Substitutions in a minibinder against a Sphingomonas MPN domain protein

The target is an MPN domain-containing protein from Sphingomonas, possibly just one domain of it: MFQQRAESFLLNGLGPARHFFSGLLAECDPRREHLWVAHLDEQDRCIHLTRFDGGDGEAPLPFREVVADAAVHGSVGIVLAHNHPSGDATPSASDCALTRRLALVGEAMDVALLDHLVLAGSECTSMRSMGLI

The site is mostly helical. Target residues L61, F63, V67, L98, L104, V105, A108 and M109 form a hydrophobic surface, flanked by positive R100 and R101 and by negative E107 and D110.

The starting binder has 77 residues: MSKEAEEKVKELEAKKAKAKEILRKWKKLWVKGMPEPGEEPKTPYQKANVEISKQAIGIINARIAYLDSMIEYYKNQ

Computed backbone of the complex, before any changes:
Amino acid sequence: MFQQRAESFLLNGLGPARHFFSGLLAECDPRREHLWVAHLDEQDRCIHLTRFDGGDGEAPLPFREVVADAAVHGSVGIVLAHNHPSGDATPSASDCALTRRLALVGEAMDVALLDHLVLAGSECTSMRSMGLI
Amino acid sequence: MSKEAEEKVKELEAKKAKAKEILRKWKKLWVKGMPEPGEEPKTPYQKANVEISKQAIGIINARIAYLDSMIEYYKNQ
Repeated sequence: MFQQRAESFLLNGLGPARHFFSGLLAECDPRREHLWVAHLDEQDRCIHLTRFDGGDGEAPLPFREVVADAAVHGSVGIVLAHNHPSGDATPSASDCALTRRLALVGEAMDVALLDHLVLAGSECTSMRSMGLI
Repeated sequence: MSKEAEEKVKELEAKKAKAKEILRKWKKLWVKGMPEPGEEPKTPYQKANVEISKQAIGIINARIAYLDSMIEYYKNQ
């Protein structure tokens, strides 16, 4: 759940985003998959943050909740992040397909999906930098 | 209708047209990962694709309906 002052966290690049989500992961059980959705205003400030945890099985992307949060908070951008407990920061084909689909839904809602980061240990992969989104 | 309302209607119509185009693109993108017509999804991958498709179509259609309501509202201003 959102627990920060929005103006304290500027997610205007890969470095700041990596730092931000690495900090969030450090407060979570690294042996479990976590998905974070950071909602941004027009100045790339994080104005809302949610976390979704995978159980023992693969959980689908929460499209309805992401869209509802964007409407409620007036976000114009989102950044996704999740971790791979395996230590391999390579995005799976499923990760990529689901992310592109959320990006299309967001585009229809005038909410830009700016990036999706995969964290694994000290490694961080940006799907946007890889051309996957 | 005021000038501001006319400009708002034009903006909303553009957003509606974009949402409709994205819905069309979405239907084309999912063909490869979907079960054959009339078949139930067989794999976790197919099941996920079916569920995601239902959610996305529903969300985009709800957006279009909302935009239609707003267009109607501003046309009466």

It meets the target through K18, I22 and W26 on its first helix, W30 in a loop, and I52, I59 and R63 on its second helix. All structures and binding effects here come from computer prediction, not experiment. Each mutant is compared with the parent sequence, meaning the best design so far.

What happens with R to T at position 63, on the second helix? Computed binding goes down, and arginine stays. It lies against target M109, hydrogen-bonds to the backbone of A108 and forms a salt bridge with D110, whereas the mutant cannot be placed reliably. Threonine may be too short to cover this edge of the site.

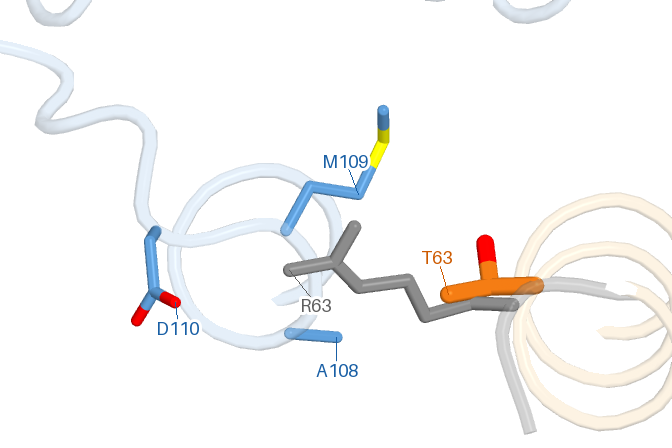
R to T at binder position 63, with the old side chain gray, the new one orange, and target A108, M109 and D110 blue. The close-ups each come from a single predicted structure, whose polar contacts are dashed; the text goes by what most predictions agree on, which may be fewer bonds.

How does S to D at position 53, on the same helix, fare? It is predicted to bind better and becomes the parent sequence. Neither side chain touches the target steadily, but binder L29 now meets target R101 and binder A56 meets target F63, so the benefit may be indirect.

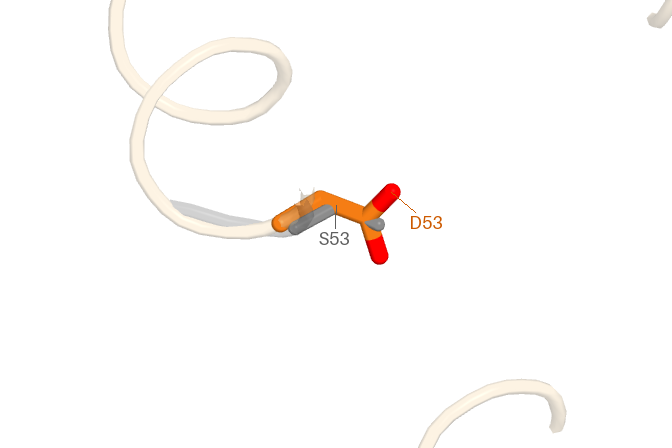
S to D at binder position 53, with no target residue near enough to draw.

What about I to K at position 22, on the first helix? It is expected to hurt badly and is dropped. Isoleucine nestles against target L104, E107 and A108, while lysine leaves no dependable binding arrangement. Burying a charge in this largely nonpolar spot is probably costly.

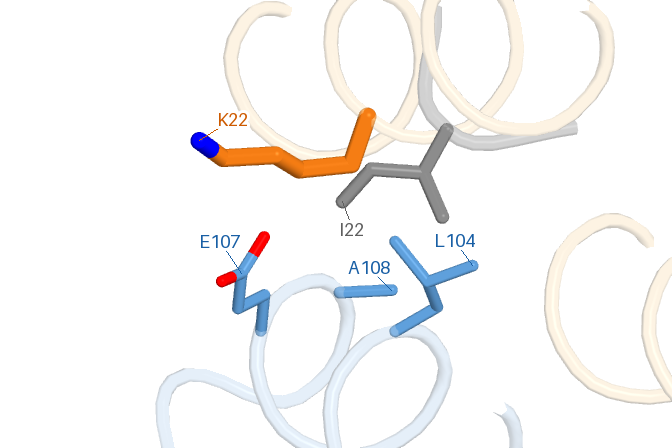
I to K at binder position 22, with target L104, E107 and A108.

What follows from V to D at position 31, in the loop, together with Y to E at position 45, on the second helix? Computed binding goes up, and both are kept. Valine has no steady contact, but aspartate rests on target A97 and forms salt bridges with R100 and R101. Position 45 only grazes target S94 either way. Among other shifts, binder K15 pairs with target D110, while binder W26 leaves target F63. The arginine bridges are a plausible cause, though neither substitution is tested alone.

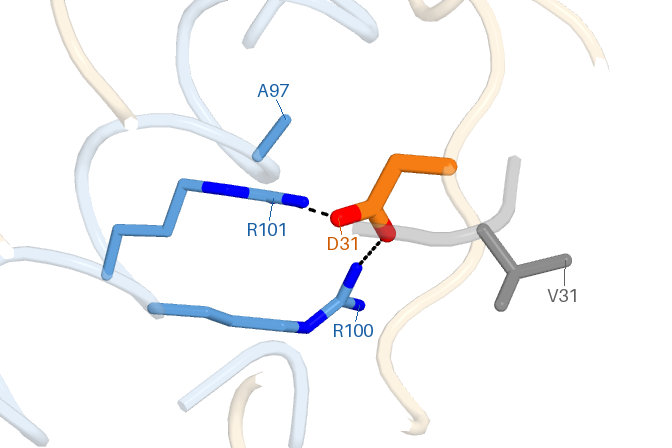
V to D at binder position 31, with target A97, R100 and R101 and the old binder overlaid on the new pose.

What does R to E at position 63 do? The calculation disfavors it, so arginine remains. Glutamate still touches target M109 but loses the bonds to A108 and D110, and binder K15 loses its bridge too. A negative charge likely sits poorly near target D110.

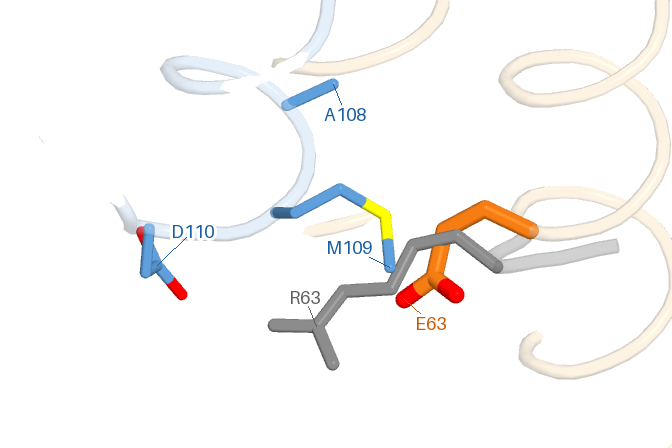
R to E at binder position 63, with target A108, M109 and D110.

How about A to L at position 19 with I to E at position 22, both on the first helix? This mutant is predicted to bind far worse and is set aside. Alanine only brushes target A108, beside the isoleucine's patch, and the mutant has no reliable fit. A charge at 22 is again suspect, but the bulkier leucine could contribute.

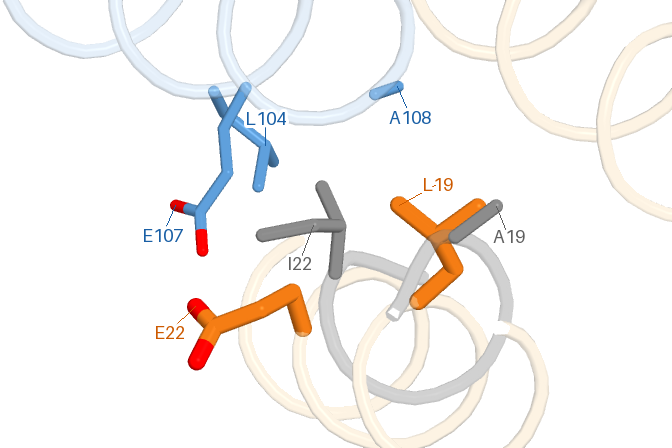
A to L at binder position 19 and I to E at position 22, with target L104, E107 and A108.

What is the effect of D to A at position 53? Computed binding falls sharply, and aspartate stays. In the current parent sequence, D53 lies against target R101 and forms a salt bridge with it. Alanine cannot pair this way, which may be why the modelled complex becomes uncertain.

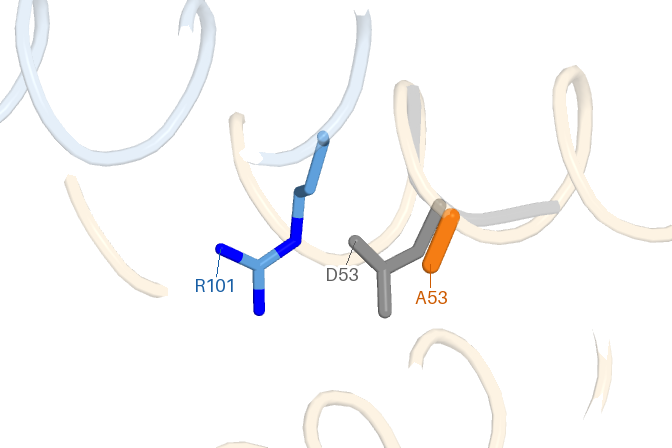
D to A at binder position 53, with target R101 and the mutant overlaid on the earlier pose.

How does I to K at position 22 behave in this parent sequence? It is predicted to be very harmful and is not kept. Packing against target L104, E107 and A108 gives way to an uncertain placement, so the added salt bridges apparently cannot compensate.

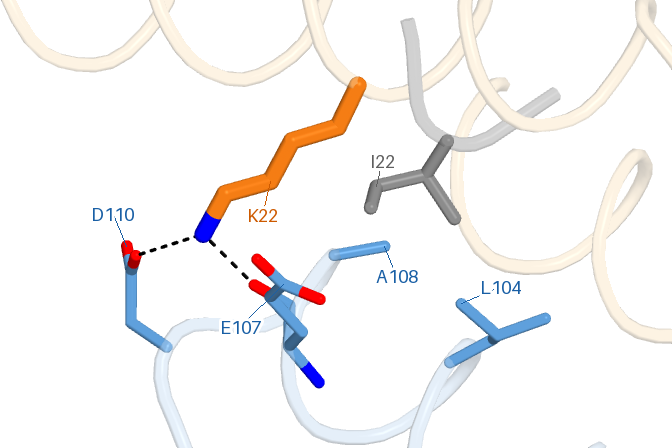
I to K at binder position 22, with target L104, E107, A108 and D110.

What comes of K to E at position 18, on the first helix? The calculation strongly disfavors it, and lysine stays. Lysine leans on target E107, hydrogen-bonds to its backbone and pairs with D110. Glutamate instead puts a negative charge near D110, probably turning attraction into repulsion. Binder I60 also loses touch with target A108.

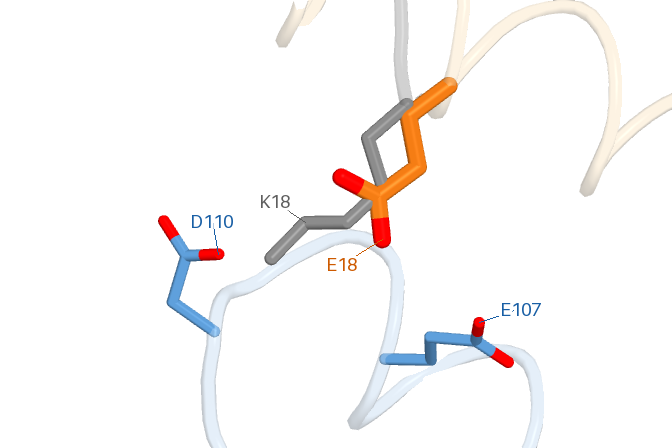
K to E at binder position 18, with target E107 and D110.

And L to E at position 29, in the loop? It is predicted to be harmless but brings no gain, so leucine stays. Leucine contacts target R101 and L104, whereas glutamate only skims R100. A new contact between binder I59 and target V105 may offset the loss.

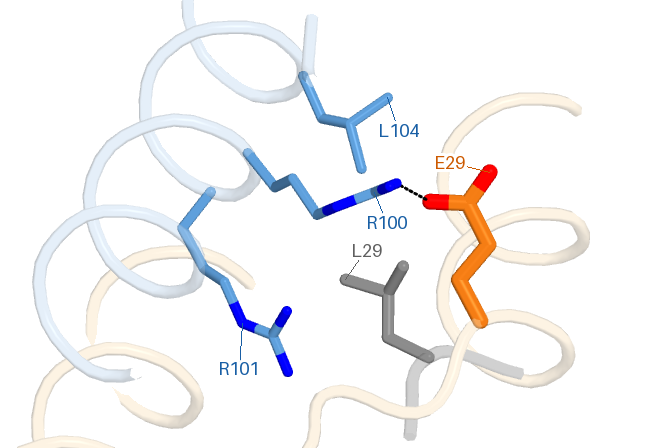
L to E at binder position 29, with target R100, R101 and L104.

What does the neighboring W to K at position 30 do? It is expected to help and is carried forward. By this stage tryptophan has no steady target contact, and lysine makes none either. Binder M34 gains contact with target R101 and binder N49 with target L98, although binder E45 nears the like-charged target E58. The loop may settle differently, but the contacts give no clear explanation.

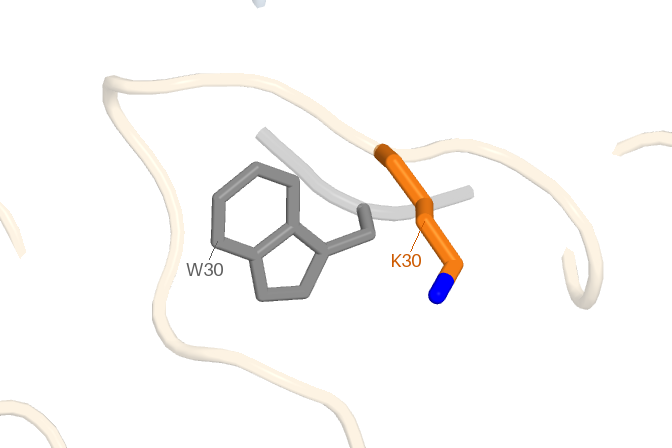
W to K at binder position 30, with no target residue near enough to draw.

With K30 in the binder, what does I to K at position 22 give? Computed binding again drops steeply, and isoleucine stays. Its fit against target L104, E107 and A108 is replaced by no trustworthy arrangement, consistent with a need for a nonpolar side chain.

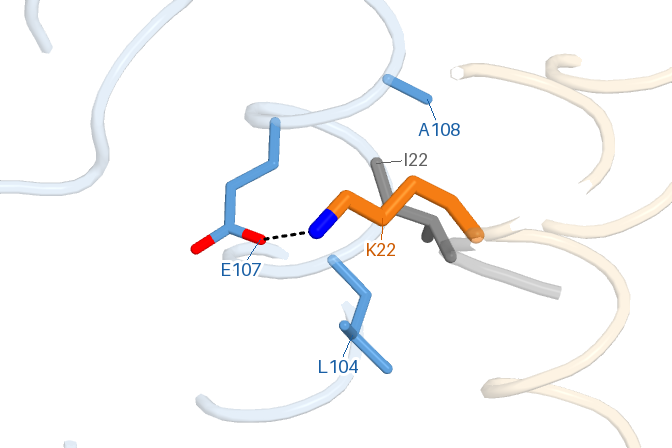
I to K at binder position 22, beside target L104, E107 and A108.

How does W to V at position 26, on the first helix, turn out? The calculation favors it, and it joins the parent sequence. Tryptophan touches target R101, L104 and V105, while valine reaches only L104. However, binder K25, I52 and Q55 gain contacts with target L104, R101 and F63, respectively, even as binder M34 and E45 lose theirs. The smaller side chain may let the helices seat better.

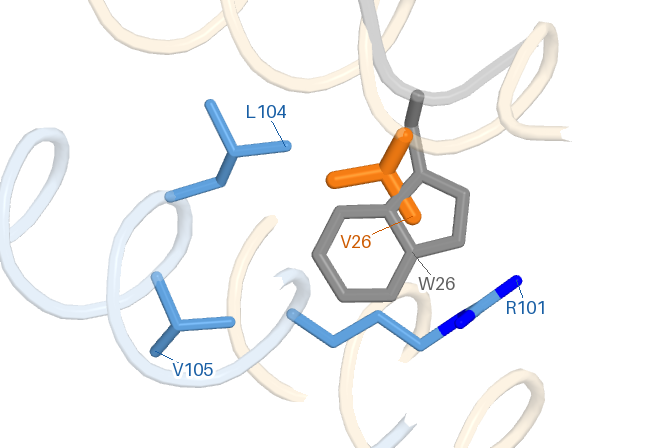
W to V at binder position 26, with target R101, L104 and V105.

What about G to E at position 33, in the loop, with I to V at position 52, on the second helix? The pair is predicted to bind worse, and neither is kept. Glycine scarcely reaches target A93, whereas glutamate bridges to target R101. Meanwhile binder D31 loses both arginine bridges, and binder L29 leaves target L104. Valine keeps isoleucine's contacts with target L61, F63, L98 and R101. The two loop acids may compete, but the substitutions' effects cannot be separated.

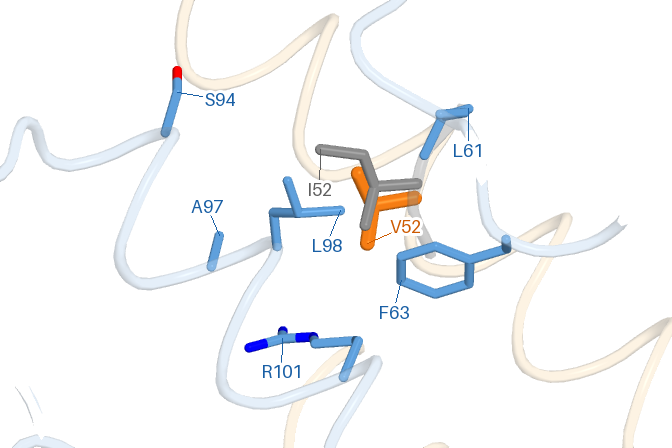
I to V at binder position 52, with target L61, F63, S94, A97, L98 and R101.

What results from K to N at position 15, on the first helix? Computed binding stays about level, and the parent sequence stands. Asparagine makes no steady contact in place of lysine's salt bridge to target D110, and binder R63 loses its bridge as well. Those pairings appear dispensable here.

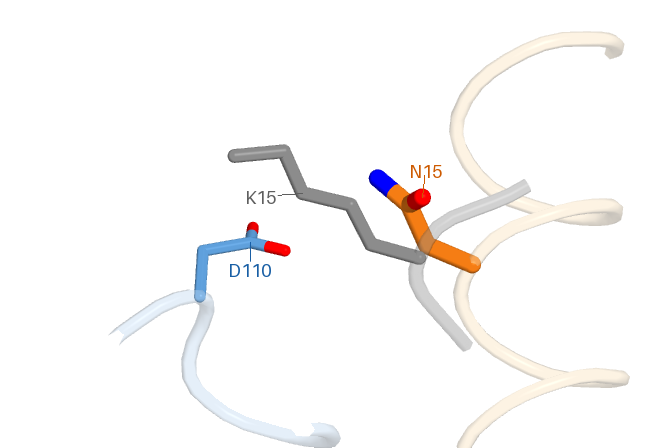
K to N at binder position 15, with target D110.

How does I to A at position 59, on the second helix, compare? It is predicted to bind about equally and is not adopted. Isoleucine touches target F63, R64, V67 and V105, and alanine retains F63 and V105. New contacts, such as binder Q55 with target L61, may make up the difference.

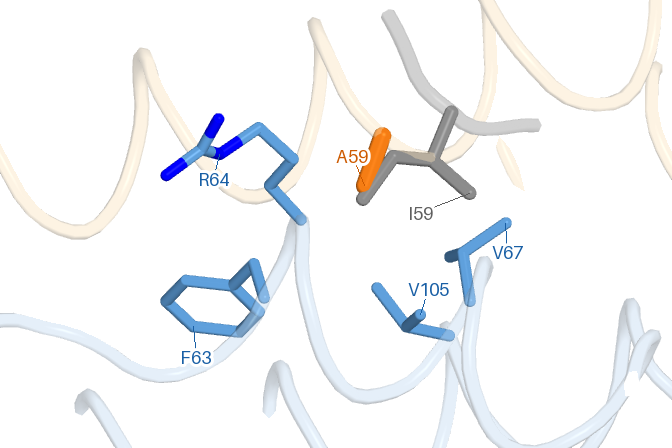
I to A at binder position 59, with target F63, R64, V67 and V105.

What happens with R to F at position 63? Computed binding hardly changes, and arginine is retained. Phenylalanine gives up the bonds to target A108 and D110 but still lies against M109. Alongside threonine and glutamate, tried in earlier parent sequences, this suggests that bulk without negative charge matters more than the salt bridge.

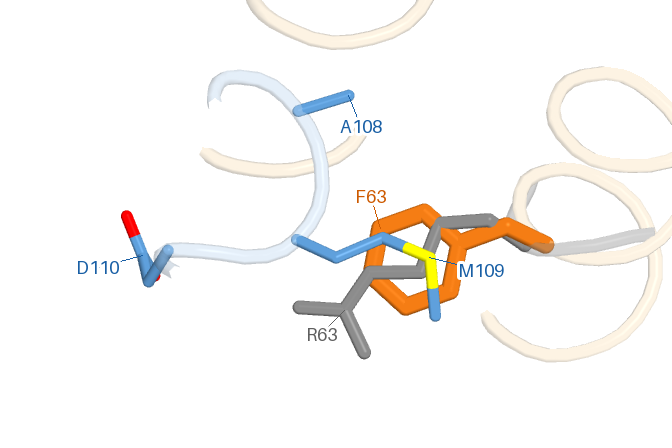
R to F at binder position 63, with target A108, M109 and D110.

The best design overall carries W to V at position 26, W to K at 30, V to D at 31, Y to E at 45 and S to D at 53, and is predicted to bind far better than the start: MSKEAEEKVKELEAKKAKAKEILRKVKKLKDKGMPEPGEEPKTPEQKANVEIDKQAIGIINARIAYLDSMIEYYKNQ

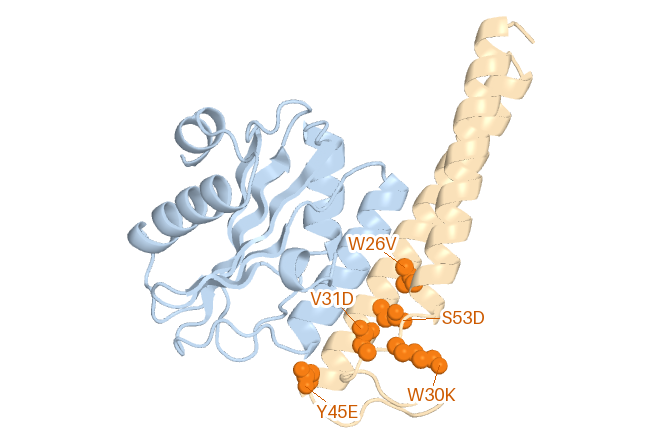
The final complex, with the target pale blue, the binder pale orange, and side chains that differ from the start as orange spheres.

Against this target, the predictions favor a nonpolar center with matching charges on either side. Binder I22 covers target L104 and A108, while binder I52, A56, I59 and I60 line the surface around target F63 and V105. On one side, the calculation prefers positive binder K18 near target E107 and D110, and a large, nonacidic residue at binder position 63 against target M109. On the other, it prefers binder D53 facing target R101, with binder D31, favored only in combination with E45, reaching target R100 and R101.

Valine at binder position 26 and lysine at 30 are each favored over tryptophan, and positions 15, 29 and 59 tolerate the substitutions tried. The predictions argue against a charge at binder position 22, an acid at 18 or 63, a short side chain at 63, removing the acid at 53, and combining glutamate at 33 with valine at 52.